A minibinder against an HTH gntR-type domain-containing protein

A small alanine near the end of a helix, set among larger leucines and valines, marked the binding site on this HTH gntR-type domain-containing protein from Alphaproteobacteria. All structures and outcomes described here were predicted by a structural model and, though plausible, remain unverified.

Target sequence: MRQRDPFGMAMASLRTALEEGLAPGQHLSVADIAASLKLSTSPVREALSRLCGEGLIEDRRGLGYFTRAAPFEDIIGLLDLEAAHVRLAARDGLVPGPHDAANAVVDLWILEVVARCENQPLVESLVRVRRRLGPLRRLGEALLDEDTPQSDDRLDAYYTRWRVAAGRLAAHVRRLDPDLSEYTRNIV

Starting minibinder, 68 residues: MKASEKIREKAKKFLKEVGDEEALKLVEKVFDKVDDKEGEEILETLKEMEKKGLSLESYLRKYLRKVE

The predicted pose of the binder on its target:
């Protein structure tokens, strides 16, 4: 039997929501979350503050907490940054390269590279970048081009497909809501 | 070609300690498709992923699609 730790309950619920369904740039109301979880606001506020310190959400002064959202250019930069981390982590050759170029196969290989990497500062940085790209992977998966560019560099092909998907997601968002403020126009 | 009960029990014990019900379901399906050597490698990968805060469910789901 596990005890009722209000802070722990709030953290678990919010992490699950962040992983599974919240949109980029979405307002996170302390009161609404507390009501939904049947908790007081104090543990919920503490959990949101902790998630903000971990880089999973933002505190927008005067407006409250929001899920992270980034403009298209920043998403491209995060993809480039993740790629650089993965290449460095894979340099020792301990994990054989992916056996084909399919997106799922390369993604599995990336996870195995991270799992075996012994450079702890690199792993911590890589995991943070990868978590920031979670919304793109959730929202953009259906936008991936099944006609993969031919490339002997399977990692480059993987990130190229995600750059294209990010562009499609950005174009889709701009069509639906071209007049939103910077805080609400950003994609993933 | 199936992983033995010995490796399955090791993996289930670990995943129960973690408390990841979905990973528990997925690991049985993956282990139906791999031998003991591959099963041991998967278990070691899962342990490292847990330490690093990576999703065990996501890894196992992707692995299952690879071996199906």
């Amino acid at each position: 039997m596990r005890q009722r730790d209000p802070f722990g309950m709030a953290m678990a619920s919010l992490r699950t929501a962040l992983e599974e369904g919240l949109a980029p740039g979405q307002h996170l109301s302390v009161a609404d979350i507390a009501a939904s979880l049947k908790l007081s606001t104090s543990p919920v506020r503490e959990a949101l503050s902790r998630l903000c310190g971990e880089g999973l959400i933002e505190d927008r002064r005067g407006l409250g907490y929001f899920t992270r959202a980034a403009p298209f250019e920043d998403i491209i930069g995060l993809l480039d940054l993740e790629a650089a981390h993965v290449r460095l982590a894979a340099r020792d050759g301990l994990v054989p390269g992916p056996h084909d170029a399919a997106n799922a196969v390369v993604d599995l290989w990336i996870l195995e590279v991270v799992a075996r990497c012994e450079n702890q500062p690199l792993v911590e940085s890589l995991v943070r970048v990868r978590r920031r790209l979670g919304p793109l992977r959730r929202l953009g998966e259906a936008l991936l081009d099944e006609d993969t560019p031919q490339s002997d560099d399977r990692l480059d092909a993987y990130y190229t497909r995600w750059r294209v998907a990010a562009g499609r997601l950005a174009a889709h968002v701009r069509r639906l809501d071209p007049d939103l403020s910077e805080y609400t126009r950003n994609i993933v | 070609m199936k992983a033995s009960e010995k490796i399955r029990e090791k993996a289930k014990k670990f995943l129960k300690e973690v408390g990841d019900e979905e990973a528990l379901k997925l690991v049985e399906k993956v282990f139906d498709k791999v031998d003991d050597k591959e099963g041991e490698e998967i278990l070691e990968t899962l342990k490292e992923m847990e330490k690093k805060g990576l999703s065990l469910e996501s890894y196992l789901r992707k692995y299952l699609r690879k071996v199906e």

At the outset, E48 and K52 of binder helix 3 lay against that alanine, target A115. In the following loop, binder L54 met target V114 and V127, while Y59, K62, Y63 and K66 of helix 4 together covered target L108 and L111. Each candidate was made from the working design, the best found up to that point, and compared with it.

1. In silico, E48→D with M49→E sharply lowered affinity for the target. In helix 3, binder E48 had rested on target A115 and M49 had grazed it. The candidate could not be placed reliably on the target. A new carboxylate beside a nonpolar patch was a plausible cause, although the shortening at position 48 may also have mattered.

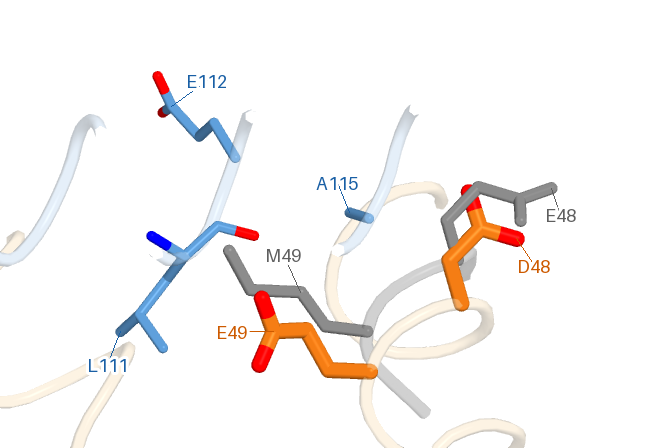
Binder M49→E and E48→D near target L111, E112 and A115, with old side chains in gray, new ones in orange and target residues in blue. Each close-up shows one of several predicted models, with close polar atoms joined by dashes; the description keeps to bonds found in a majority of the models.

2. With E48→Y, M49→V and L54→K, predicted binding went down steeply. The first two positions had bordered target A115, and binder L54 had lain against target V114 and V127. No dependable complex emerged. Burying a lysine between valines would probably be costly, but that effect was not tested separately.

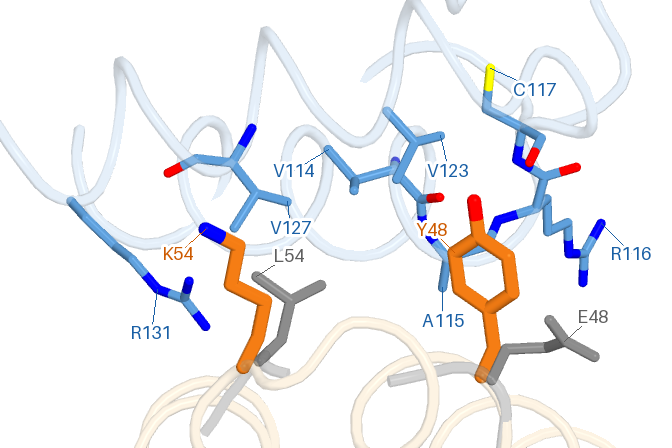
Binder L54→K and E48→Y, laid onto the earlier design's pose near target V114, A115 and V127.

3. In this binder, I7→L with E50→D did not appreciably alter computed binding. Neither position 7 in helix 1 nor position 50 in helix 3 touched the target consistently, before or after, and both substitutions preserved the side chain's character. The starting sequence remained the working design.

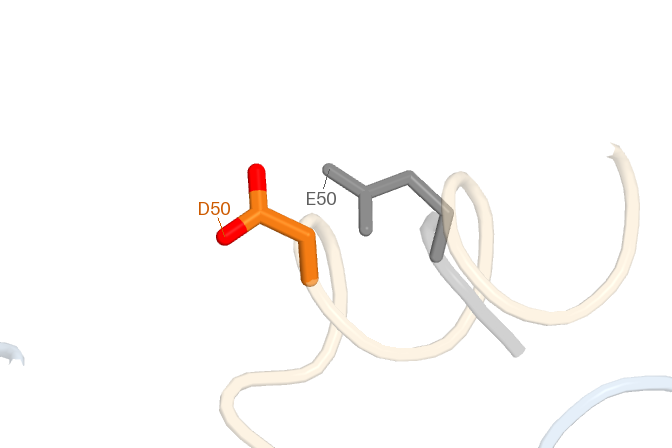
Binder E50→D, with no target residue near enough to be drawn.

4. The candidate carrying K52→M, L54→E and Y59→L had a predicted affinity far below that of the working design. Binder K52 had hydrogen-bonded to the backbone of target V114, A115 and C117, which methionine's side chain cannot do. The candidate also placed a charge at the valine-facing position 54 and removed the hydroxyl that linked binder Y59 to target E112. Its pose was uncertain, and any of the three could have contributed.

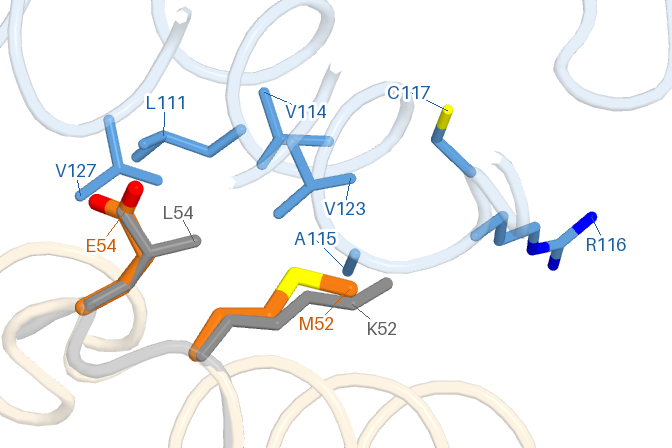
Binder K52→M and L54→E, laid onto the earlier design's pose near target V114, A115, C117 and V127.

5. Modelled binding by the K52→N, L54→F and E57→I candidate trailed that of the working design by a wide margin. No convincing arrangement of the two proteins was found. Asparagine may have been too short to reach the target backbone as K52 had, and phenylalanine may have crowded the valines that accommodated L54. Binder E57, in helix 4, had made no lasting contact.

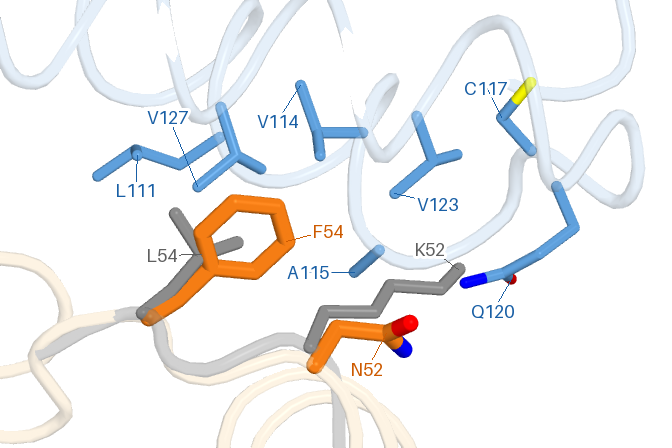
Binder K52→N and L54→F, laid onto the earlier design's pose near target V114, C117, V123 and V127.

6. In silico, M49→L raised affinity for the target. Where methionine had only brushed target A115, leucine settled against it, suggesting that a branched hydrocarbon fitted this surface better. Binder K52 shifted its packing from target A115 to V114, and binder Y59 lost its hydrogen bond to target E112. The candidate became the working design.

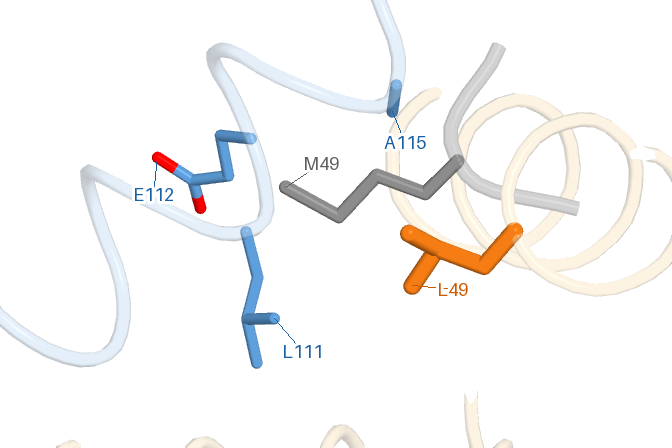
Binder M49→L near target L111, E112 and A115.

7. With E50→D alone, predicted binding stayed about where it was. In the working design, binder E50 formed a salt bridge with target R15, which the shorter aspartate gave up. Another appeared between binder R65 and target E141. Either the two offset each other or neither counted for much, and the substitution was not kept.

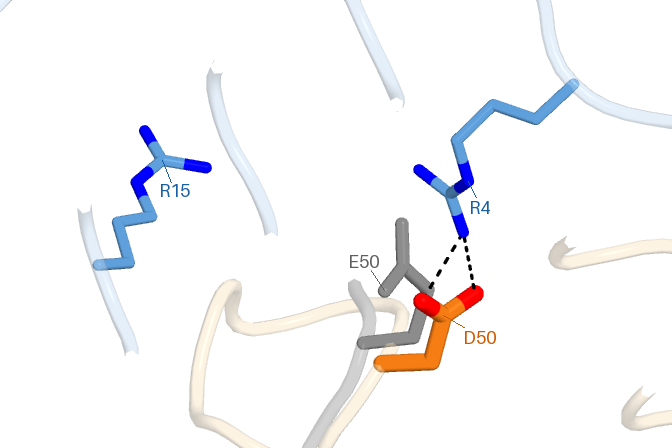
Binder E50→D near target R4 and R15.

8. In this binder, E48→I, S55→T and E57→S together greatly reduced computed binding. Position 48 still met target A115. Loop residue S55 had hydrogen-bonded to target T16 and, through its backbone, to E19, whereas threonine bonded only to E19. Binder S57 gained a hydrogen bond to target E20 as S58 lost one. Disturbance of this polar network may have contributed, though the changes seemed modest for so large a fall.

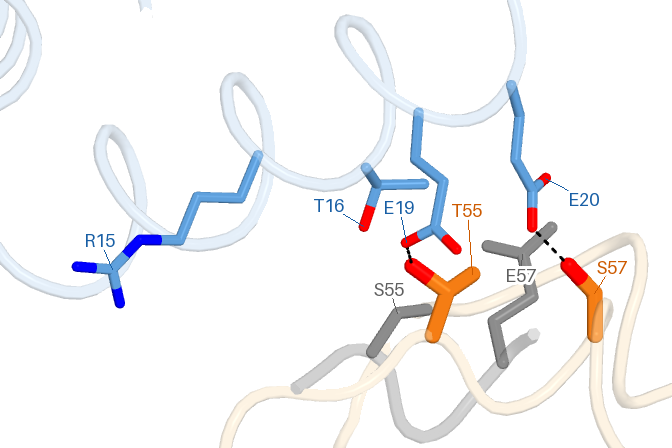
Binder S55→T and E57→S near target T16, E19 and E20.

9. For the candidate carrying S55→Y, predicted affinity decreased relative to the working design. Tyrosine lay against target R15 and E19 but lacked the serine's hydrogen bonds to T16 and E19. Binder E57 also came close to the like charge of target E20. The ring's packing apparently did not replace what the small polar residue had supplied.

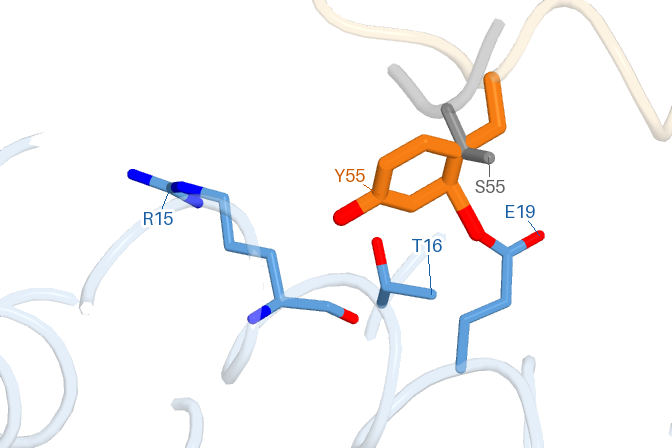
Binder S55→Y near target R15, T16 and E19.

10. Modelled binding by the K16→D and R61→K candidate resembled that of the working design. Binder K16 had scarcely reached target R4, whereas aspartate formed a salt bridge with it and a backbone hydrogen bond with target R2. In helix 4, K61 preserved the arginine's salt bridge to target E20. The added contacts brought no evident benefit, and the candidate was set aside.

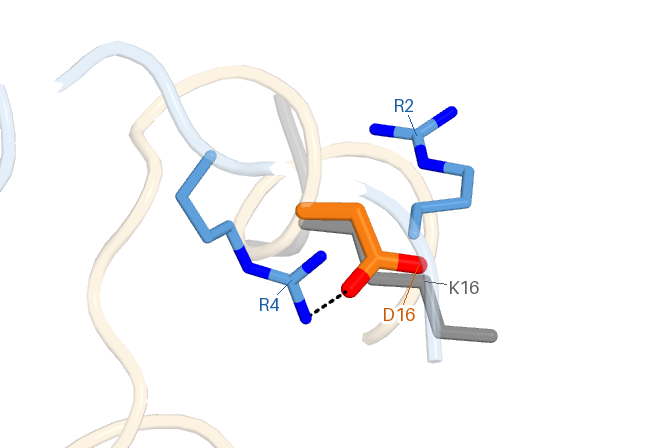
Binder K16→D near target R2 and R4.

11. In silico, K52→R lowered affinity for the target severely. Arginine kept the hydrogen bonds to the backbone of target V114, A115 and C117, but its packing moved from V114 to A115, and binder S55 lost its hold on target T16 and E19. The larger guanidinium group may have been accommodated only by displacing the neighbouring loop.

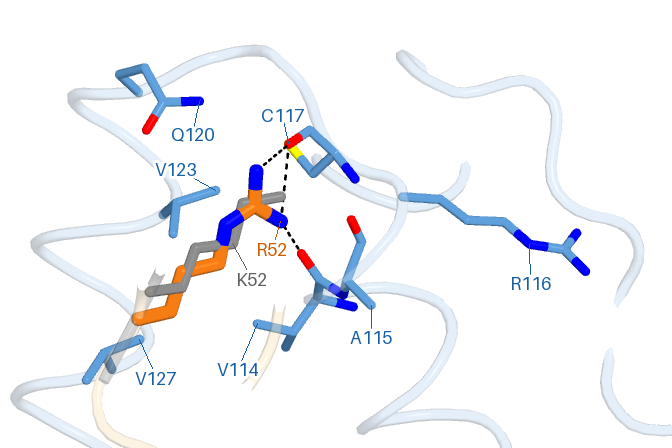
Binder K52→R near target V114, A115, C117 and V123.

12. With S58→V and R61→K, predicted binding went up. Position 58 in helix 4 traded a hydrogen bond to target E20 for packing against T16 and E20, while K61 maintained the salt bridge to E20. Valine plausibly suited the carbon portions of these polar side chains, although it was not tried alone. Both substitutions entered the working design.

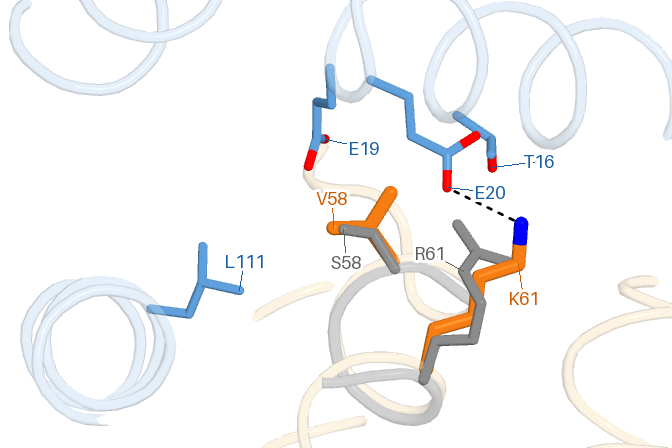
Binder S58→V and R61→K near target T16, E19 and E20.

13. In this binder, I7→L, E50→D and L56→P boosted computed binding. None of the new residues held a steady contact, and the salt bridge to target R15 disappeared. Elsewhere, binder L49 extended onto target L111 and V114, and binder V58 moved from target T16 to E19. Proline at the start of helix 4 may have steadied the adjoining turn, since the other two substitutions had been neutral in candidate 3, albeit in an earlier background. All three were carried forward.

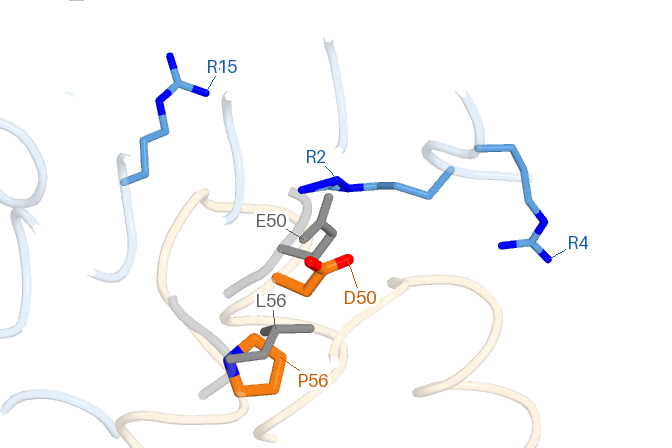
Binder E50→D and L56→P near target R2, R4 and R15.

14. For the candidate carrying E17→K, L49→Q and K52→Q, predicted affinity fell far below that of the working design. Binder E17 had only skimmed target Q3 and R4, but L49 had covered target L111, V114 and A115, and K52 had engaged the backbone there. The model found no secure pose, perhaps because the glutamines removed both a hydrophobic contact and a well-placed charge.

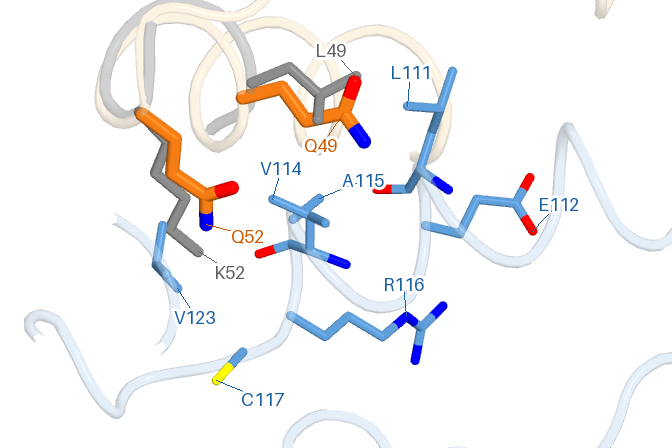
Binder K52→Q and L49→Q, laid onto the earlier design's pose near target L111, V114, A115 and C117.

15. Modelled binding by the K61→I and Y63→N candidate trailed that of the working design. Binder K61 had by now only a slight contact with target E20, and isoleucine made none that persisted. Binder Y63 had rested on target L108, which asparagine hardly reached. Loss of this aromatic cover seemed the likelier cause.

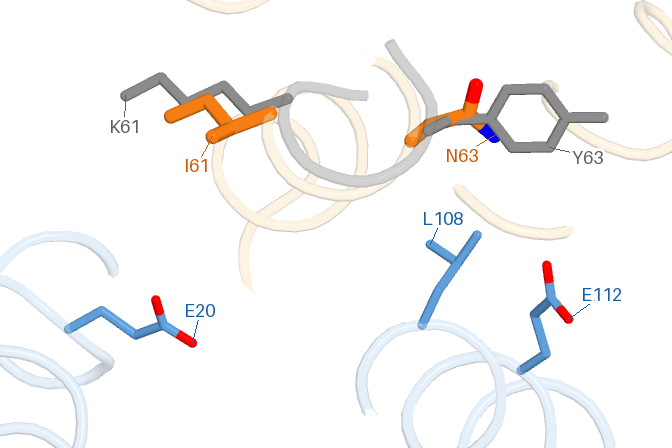
Binder Y63→N and K61→I near target E20, L108 and E112.

16. In silico, Y59→E, K61→E and R65→K greatly lowered affinity for the target. Binder Y59 had spanned target L108, L111 and E112, K61 had lain near target E20, and R65 had paired with target E141. The candidate's placement was unreliable. Its two new carboxylates may have been repelled by the target's glutamates, compounding the loss of the ring.

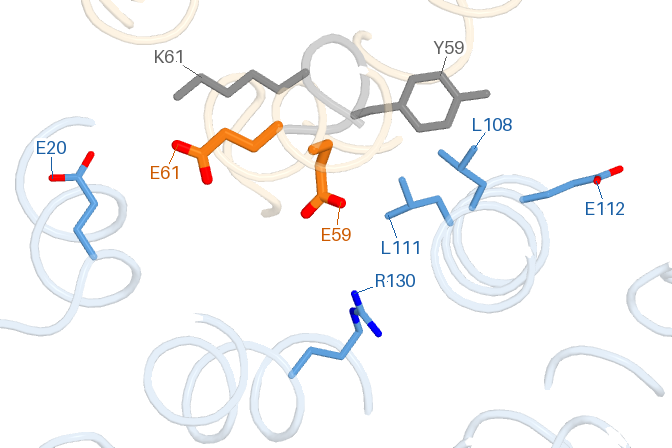
Binder Y59→E and K61→E, laid onto the earlier design's pose near target E20, L108, L111 and E112.

17. With L54→F and K62→H, predicted binding went down. Phenylalanine stayed on target V114 and V127 and reached L126 and R130, but left E19, and binder S55 lost its contacts with target T16 and E19. Histidine replaced the lysine's salt bridge to target D107 with a hydrogen bond. Either a displaced loop or the missing charge pair could have accounted for the decline.

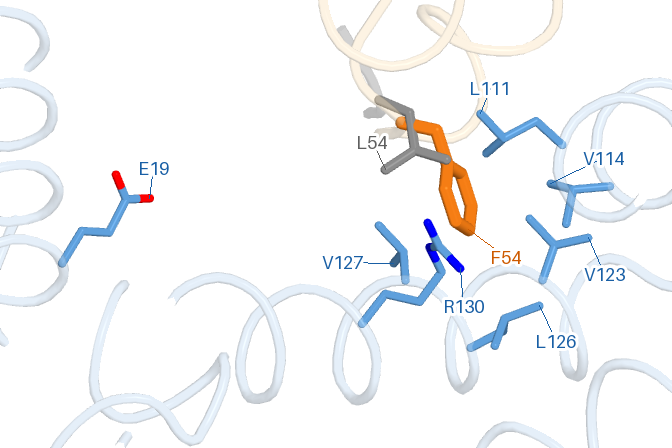
Binder L54→F near target E19, V114, L126, V127 and R130.

18. In this binder, E17→A, L49→K and L54→F sharply reduced computed binding. Binder E17 had been peripheral, whereas L49 and L54 had shared the nonpolar surface around target V114. No trustworthy pose remained. As in candidates 1 and 14, a polar residue at position 49 was a plausible liability, though again it came with other substitutions.

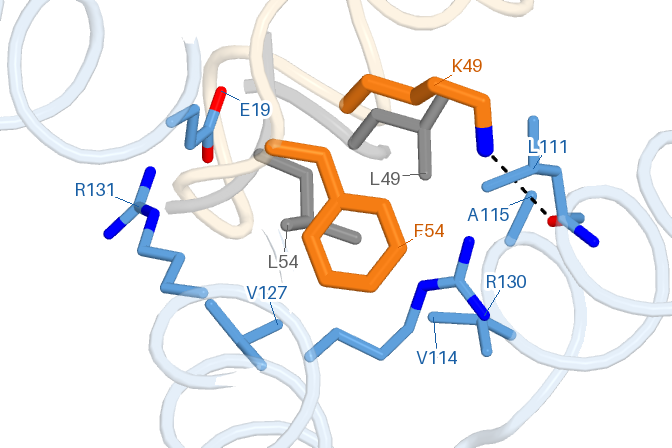
Binder L54→F and L49→K, laid onto the earlier design's pose near target L111, V114, A115 and V127.

The best design overall was candidate 13, which differed from the start by I7→L, M49→L, E50→D, L56→P, S58→V and R61→K. Its interface was modelled with confidence, and its predicted binding far surpassed that of the starting design.

Final sequence: MKASEKLREKAKKFLKEVGDEEALKLVEKVFDKVDDKEGEEILETLKELDKKGLSPEVYLKKYLRKVE

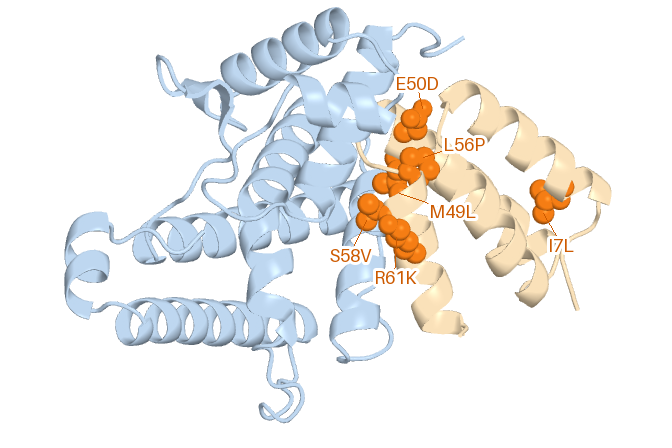
The whole final complex, with the target in pale blue, the binder in pale orange and side chains that differ from the start as orange spheres.

The predictions favored a binder that covered the target's nonpolar patch with leucines at positions 49 and 54, reaching target L111, V114, A115 and V127 between them. They favored lysine at binder position 52, against the backbone where the target helix ends, and even arginine was a poor replacement. Along the polar edge formed by target T16, E19 and E20, the preferred binder had a small hydrogen-bonding serine at 55 and a valine at 58, with proline at 56 as possible structural support. In helix 4 it kept tyrosines at 59 and 63 over target L108, and positive charges at 62 and 65 opposite target D107 and E141.

The predictions disfavored candidates with polar or charged residues at 49 or 54, added bulk at 52, 54 or 55, a missing ring at 59 or 63, or new acids facing target E20 and E112, although most of these changes were tried only in combination. Extra salt bridges at the periphery offered little predicted gain.